Binding a Transposase IS200-like Protein with a Minibinder

The surface this binder covers is a mostly helical face of a transposase IS200-like domain-containing protein from Bacteroidota. It is rich in lysines, with small and polar side chains among them and loops alongside the helices.

Target sequence: MEPGYYYHIYKDANGTENIFREDENYQFFPRQYARYLDEVVNTYAYCLIPNHFHLLVGVKEEEQLKSTFPKFGTLEKLISKQFANFFSSYTQSFNKVYDRRGSLFVKNFKRTPILDERQWQETFLYIHLNPVKHGFVKDHQDWKWSSWHAYQSLNRPLNLNRAYFNNFFDGWEHVRNIIEVKKEWLMNKNLE

The 93-residue binder meets this face with its first helix, its fourth helix and its C-terminal loop.

Starting sequence: DRERILKALDELWDLADEFFDGRDRSFDEVIAAIRAVFDRHGVSDEDFEKTKDYVRDSVDGDEISLDDFEEVLAGFNVVYEDGDDPSDDYFRR

Predicted starting complex, target first:
Amino acid sequence: MEPGYYYHIYKDANGTENIFREDENYQFFPRQYARYLDEVVNTYAYCLIPNHFHLLVGVKEEEQLKSTFPKFGTLEKLISKQFANFFSSYTQSFNKVYDRRGSLFVKNFKRTPILDERQWQETFLYIHLNPVKHGFVKDHQDWKWSSWHAYQSLNRPLNLNRAYFNNFFDGWEHVRNIIEVKKEWLMNKNLE
Amino acid sequence: DRERILKALDELWDLADEFFDGRDRSFDEVIAAIRAVFDRHGVSDEDFEKTKDYVRDSVDGDEISLDDFEEVLAGFNVVYEDGDDPSDDYFRR
Repeated sequence: MEPGYYYHIYKDANGTENIFREDENYQFFPRQYARYLDEVVNTYAYCLIPNHFHLLVGVKEEEQLKSTFPKFGTLEKLISKQFANFFSSYTQSFNKVYDRRGSLFVKNFKRTPILDERQWQETFLYIHLNPVKHGFVKDHQDWKWSSWHAYQSLNRPLNLNRAYFNNFFDGWEHVRNIIEVKKEWLMNKNLE
Repeated sequence: DRERILKALDELWDLADEFFDGRDRSFDEVIAAIRAVFDRHGVSDEDFEKTKDYVRDSVDGDEISLDDFEEVLAGFNVVYEDGDDPSDDYFRR
């Protein structure tokens, strides 16, 4: 991952496990995320579901990272280290709470570069539709653990950067209209 | 000492790619590399033995990948950077 670039990040639990078993897990994950990643990335969207999660992030600029972490070697290794530390922190706490051992996440999280504005828009919408795609809810507004409601509230889980979305969409009503069209397409696809 | 261990872990993070050079390493090779870095930073024998036990418990078999190694390093970073048990924050209300 490189300074100043955008990524779609997603990661699955190992095997058939859930990384979120209770409401307290969904609250703890953002706290640990903030601890390790608030100074590394800007977060623009998220969705937490029982066995995986999705994030839309932008890595902070090289100058910002060097200011915060002046003694570290390469910035790419720093970014990788902070993500690894986050996953380890969540896993260690999860294992202790549930008397569990071993890795909770599959090795190597997925990080797809976002190369243009259209891809950013599509990723933003996809993340919020993820609970509908997997059949947890019929309406994305019914999923408590995504950034959808955080854009409409004073709460900012994962230190959500809401202002930047205006660079990609013509206001929230534009997003609401587009996501309904994509949701309809997704529901018709699932009937096949 | 917490500070010494954290500096040693930073060095291990920096040299990891070059040490592995695109191939797996044996448990003994990995432990020797950790020992060398820990000695340079004045880390105690007791802390080294805890680290060795953790590596043994964290990896199946005798071959260790770069990903396995970095997962081990992250595990120790969390233990030493937090200073507290992270699970105590889990139930904070």

All structures and binding effects here are computed rather than measured, and may be mistaken. Each candidate is made from the running best, initially the starting design, and compared with it.

1. With asparagine in place of Asp67, in binder helix 4, predicted affinity is about the same. The aspartate only grazes target Asn108, while the asparagine rests against target Lys107. A negative charge here seems to add little, even beside a lysine. The starting design remains the running best.

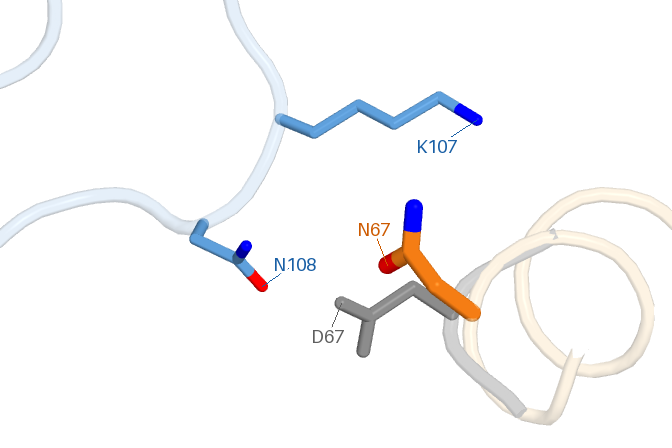
Asparagine (orange) in place of binder Asp67 (gray), with target Lys107 and Asn108 in blue. Here and below, any dashes link polar atoms that lie close in one sampled model; the discussion ignores those that don't recur across predictions.

2. Lysine in place of Trp13 in helix 1, together with tyrosine in place of Asp82 in helix 4, gives far lower predicted affinity. The tryptophan lies against target Lys77, Lys81 and Ala84, and the aspartate forms a salt bridge with target Arg35 and a hydrogen bond with Tyr36. The candidate cannot be placed reliably on the target, so its contacts are unknown. Adding positive charge among lysines and removing an arginine's partner could both hurt. Neither substitution is kept.

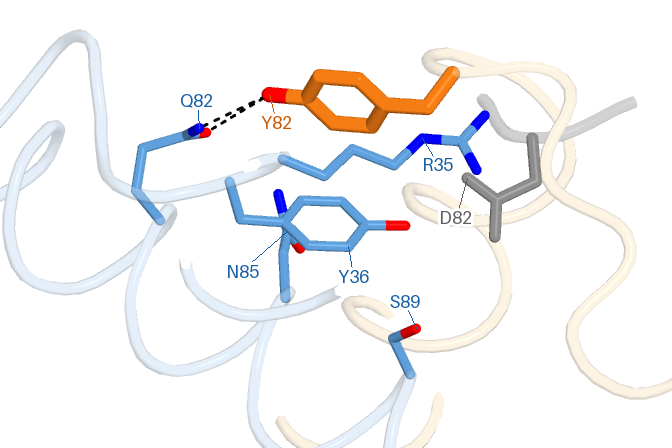
Tyrosine in place of binder Asp82, with target Arg35, Tyr36, Asn85 and Ser89.

3. Glutamate in place of Asp14, in helix 1, makes predicted affinity higher. The aspartate hardly reaches target Phe72 and Gly73. The glutamate packs against both, and hydrogen bonds to the target backbone at Gly73 and Thr74 and to the Thr74 side chain. The charge is unchanged, so the extra methylene probably helps by bringing the carboxylate within reach of this loop. This candidate becomes the running best.

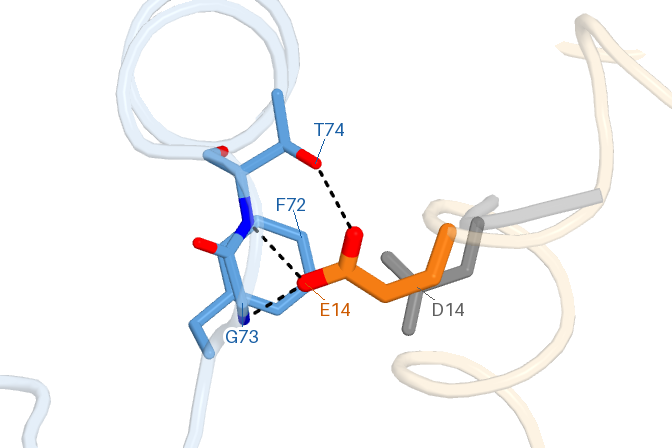
Glutamate in place of binder Asp14, with target Phe72, Gly73 and Thr74.

4. With aspartate in place of Trp13, predicted affinity is far lower. In the running best, the indole ring covers target Phe72, Lys77, Lys81 and Ala84, while with aspartate no dependable binding arrangement emerges. An acid might seem suited to lysines, but their side chains also have long hydrocarbon stems, and the position apparently needs a broad nonpolar surface. The tryptophan stays.

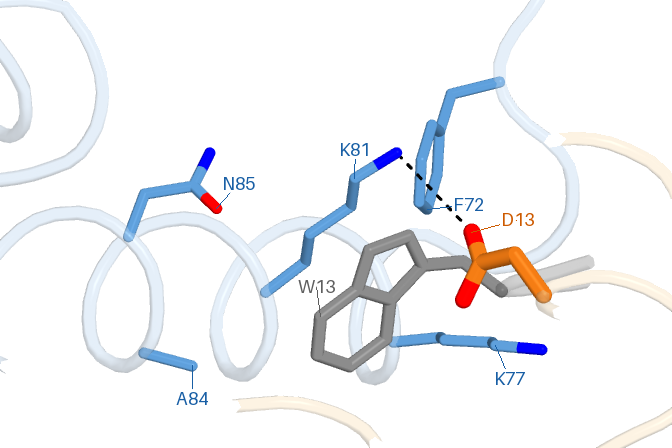
Aspartate in place of binder Trp13, with target Phe72, Lys77, Lys81 and Ala84.

5. This candidate has lysine in place of Asp17 in helix 1 and tyrosine in place of Phe91 in the terminal loop, and its predicted affinity is lower. Position 17 loses its salt bridge to target Lys77, as does binder Glu70. The phenylalanine contacts target Asn25, Phe28 and Val97, of which the tyrosine keeps only Val97. New contacts elsewhere, including a salt bridge from binder Glu81 to target Lys81, evidently do not compensate. Either the charge reversal or the reduced packing could be responsible, and both substitutions are dropped.

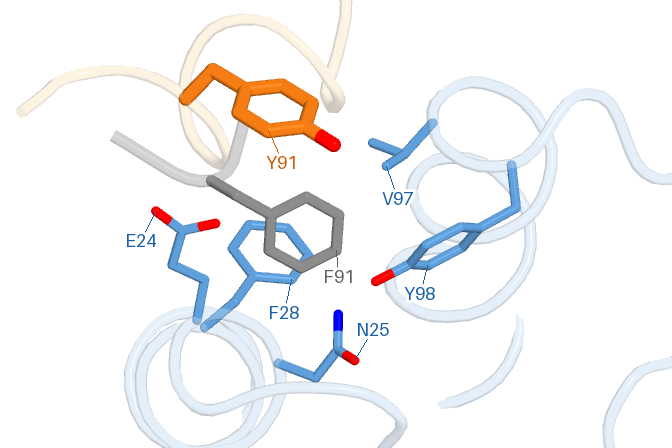
Tyrosine in place of binder Phe91, with target Asn25, Phe28 and Val97.

6. Aspartate in place of Lys7 in helix 1, with isoleucine in place of Val79 in helix 4, gives higher predicted affinity. The lysine has no lasting partner, whereas the aspartate forms a salt bridge with target Lys71. Position 79 just brushes target Gln92 with either side chain. Better charge matching is a plausible explanation, although neither substitution is tested alone. Both enter the running best.

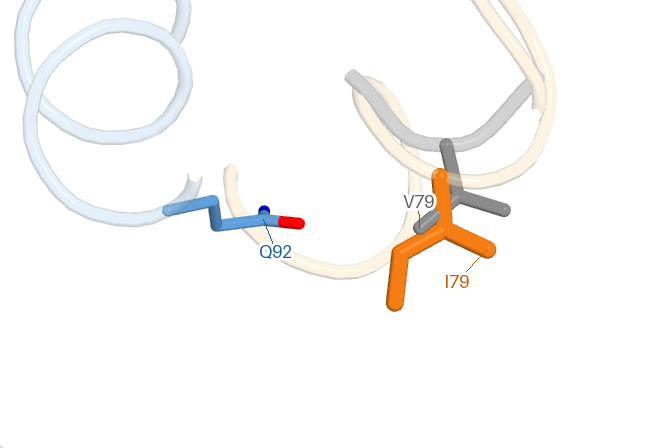
Isoleucine in place of binder Val79, with target Gln92.

7. Glutamine in place of Asp17 and tryptophan in place of Glu71, in helix 4, leave predicted affinity essentially unchanged. The glutamine gives up the salt bridge to target Lys77. The tryptophan settles against target Phe87 and Ser88, whereas the glutamate only skims target Lys107. New packing may offset the lost charge pair, or both changes may matter little. Neither is carried forward.

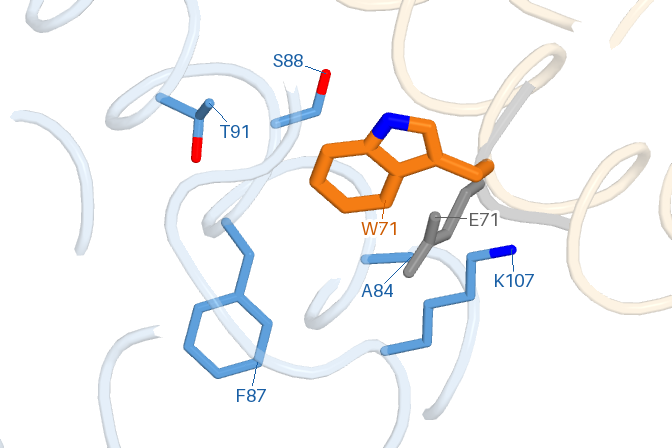
Tryptophan in place of binder Glu71, with target Phe87, Ser88 and Lys107.

8. With glutamate in place of Ala16 in helix 1 and threonine in place of Gly75 in helix 4, predicted affinity is higher. The alanine makes no regular contact, but the glutamate lies along target Lys77 and forms a salt bridge with it. The glycine's backbone hydrogen bonds to target Ser88 and Gln92 give way to light contact. The added charge pair may explain the gain, though replacing a flexible glycine could also steady the helix. The running best takes both substitutions.

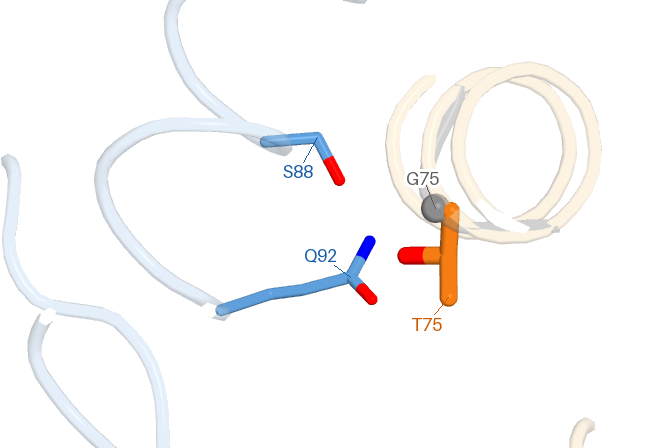
Threonine in place of binder Gly75, with target Ser88 and Gln92.

9. Tryptophan in place of Glu16, paired with serine in place of Asp67, yields lower predicted affinity. The tryptophan finds no stable contact to replace the glutamate's packing and salt bridge with target Lys77. The serine hydrogen bonds to target Asn108, which the aspartate only grazes. Losing the hold on Lys77 is the likelier cause, though the two effects cannot be separated. The running best is unchanged.

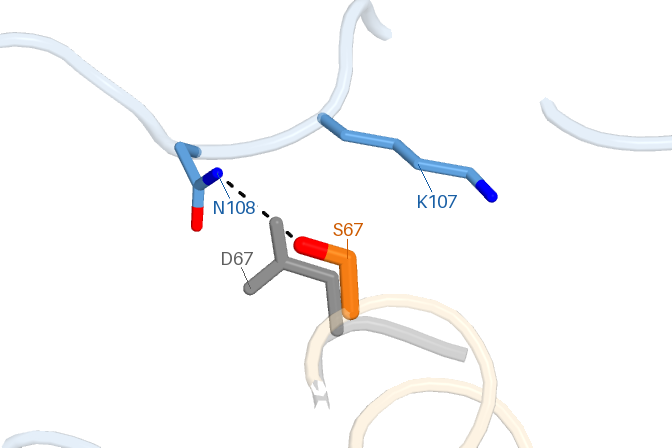
Serine in place of binder Asp67, with target Lys107 and Asn108.

10. For serine in place of Glu71 and asparagine in place of Asp82, predicted affinity stays about level. Both acids are marginal in the running best, with Glu71 at the edge of target Ser103 and Lys107 and Asp82 now just reaching target Arg35. The serine has no steady partner, and the asparagine hydrogen bonds to Arg35. Neither charge appears essential in this setting. The substitutions are not adopted.

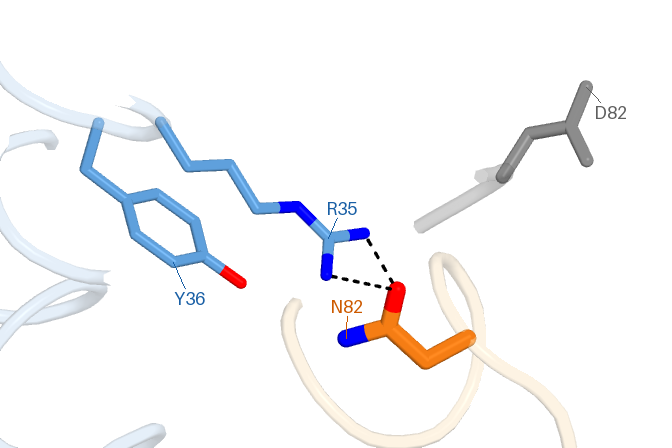
Asparagine in place of binder Asp82, with the old binder laid onto the new pose beside target Arg35 and Tyr36.

11. With phenylalanine in place of Trp13 and serine in place of Tyr90 in the terminal loop, predicted affinity comes out lower. The tryptophan spans target Phe72, Ser80, Lys81 and Ala84, but the smaller ring reaches only Lys81. The serine keeps the tyrosine's contact with target Phe28 and loses the one with Glu24. Both substitutions shrink a packing surface, so either may contribute. Both are set aside.

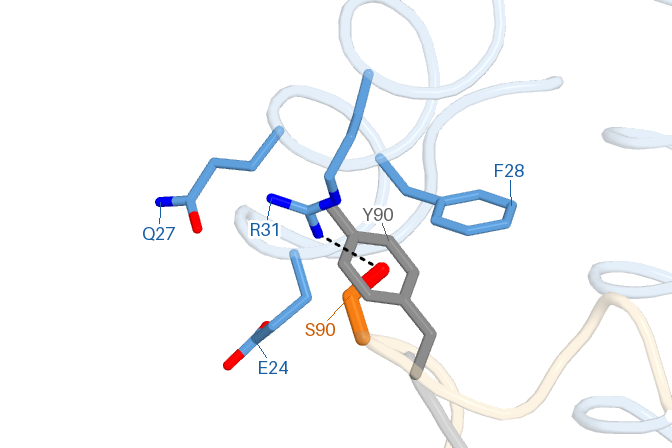
Serine in place of binder Tyr90, with target Glu24, Gln27, Phe28 and Arg31.

12. Aspartate in place of Trp13, now with glutamine in place of Thr75, makes predicted affinity far lower. The tryptophan packs broadly around target Lys81, while the threonine is only in light contact with target Ser88 and Gln92. The new complex is too uncertain for its contacts to be read. Since Asp13 alone causes a large drop in candidate 4, it probably suffices here, and little can be said of the glutamine. Neither is retained.

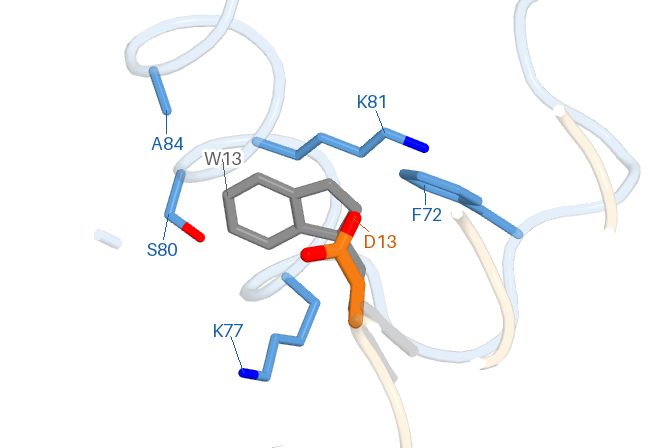
Aspartate in place of binder Trp13, with target Phe72, Ser80, Lys81 and Ala84.

13. With leucine in place of Phe76, in helix 4, predicted affinity is higher. Neither side chain makes sustained contact with the target, so direct contacts do not explain the result. Elsewhere, binder Asp67 gains a hydrogen bond to target Asn108, and binder Thr75 gains one to target Ser88. Altered packing within the binder may seat the helix better. The leucine joins the running best.

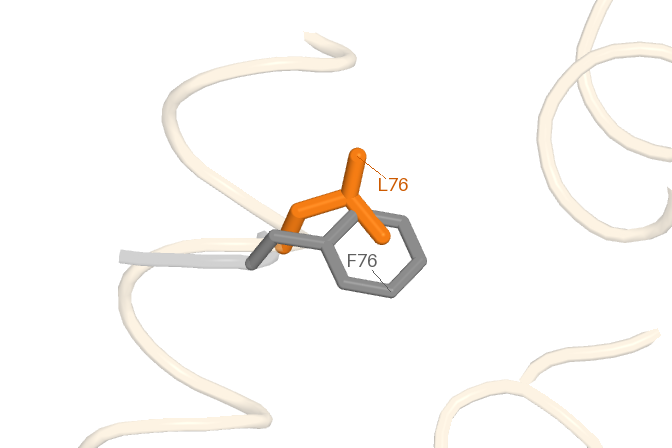
Leucine in place of binder Phe76, with no target residue near enough to draw.

14. Threonine in place of Val78, in helix 4, gives far lower predicted affinity. The valine nestles among target Asn85, Ser88, Ser89 and Gln92. The threonine contacts target Tyr36, Asn85 and Ser89 and hydrogen bonds to Gln92, but the bonds from binder Asp67 to target Asn108 and from the binder Thr75 backbone to Gln92 disappear. The two side chains have nearly the same shape, which suggests that the hydroxyl costs more to bury than its hydrogen bond repays. The valine is kept.

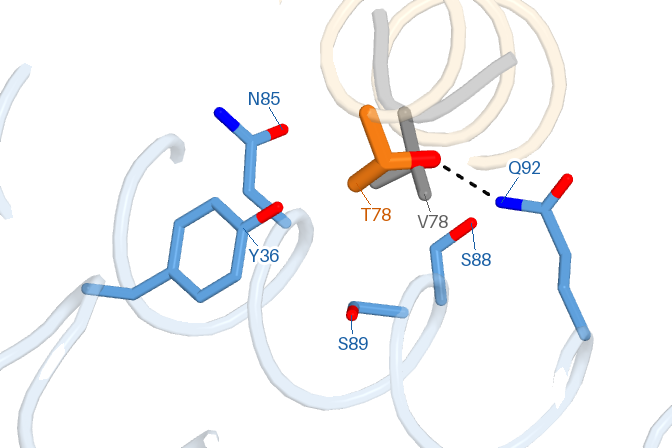
Threonine in place of binder Val78, with target Tyr36, Asn85, Ser88, Ser89 and Gln92.

15. With arginine in place of Asn77, also in helix 4, predicted affinity is far lower. The asparagine fits against target Asn85, which the arginine scarcely meets. In helix 1, binder Asp10 and Glu14 lose their packing against target Phe72, and Glu14 loses its hydrogen bond to the side chain of target Thr74. A long, positive side chain near target Lys81 may disturb how the binder sits. The substitution is discarded.

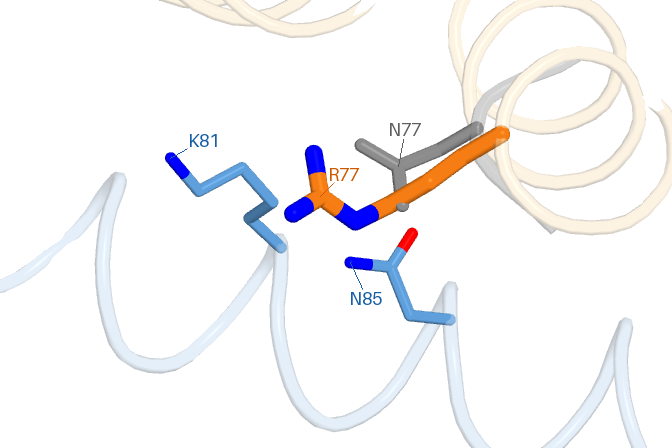
Arginine in place of binder Asn77, with target Lys81 and Asn85.

The best design overall is candidate 13, with a confidently modelled interface and far higher predicted affinity than the start. It carries the new residues Asp7, Glu14, Glu16, Thr75, Leu76 and Ile79.

Final sequence: DRERILDALDELWELEDEFFDGRDRSFDEVIAAIRAVFDRHGVSDEDFEKTKDYVRDSVDGDEISLDDFEEVLATLNVIYEDGDDPSDDYFRR

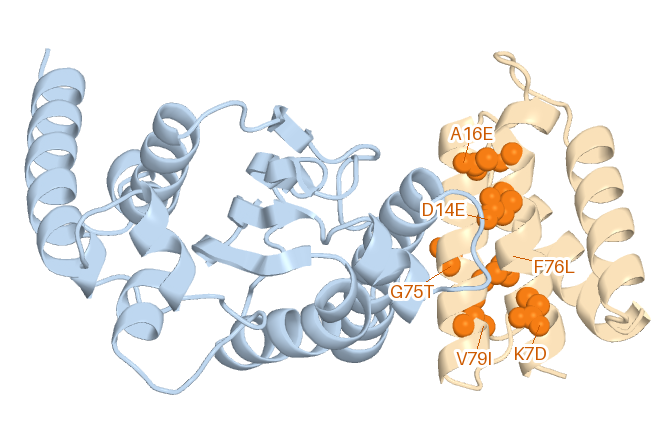
The final complex, with the target in pale blue, the binder in pale orange and the side chains that differ from the start as orange spheres.

Against this target, the predictions favor nonpolar anchors surrounded by acidic side chains. On binder helix 1, that means tryptophan at 13 over target Lys81 and Ala84, and glutamate at 14, long enough to reach the target loop from Phe72 to Thr74. On helix 4, they favor nonpolar valine at 78 and compact asparagine at 77 against target Asn85, and leucine over phenylalanine at 76, away from the interface.

Around these anchors, binder acids pair with the target's basic residues in the final model: position 10 with Lys81, positions 16, 17 and 70 with Lys77, 68 with Lys107, 81 and 82 with Arg35, and 84 with Lys96. Their individual worth is untested, and the charges at binder positions 67, 71 and 82 appear dispensable. The predictions argue most clearly against aspartate at 13, arginine at 77 and threonine at 78. Less firmly, since the evidence comes from paired substitutions, they discourage a smaller ring at 13, tryptophan at 16, positive charge at 17 and changes to the loop aromatics at 90 and 91.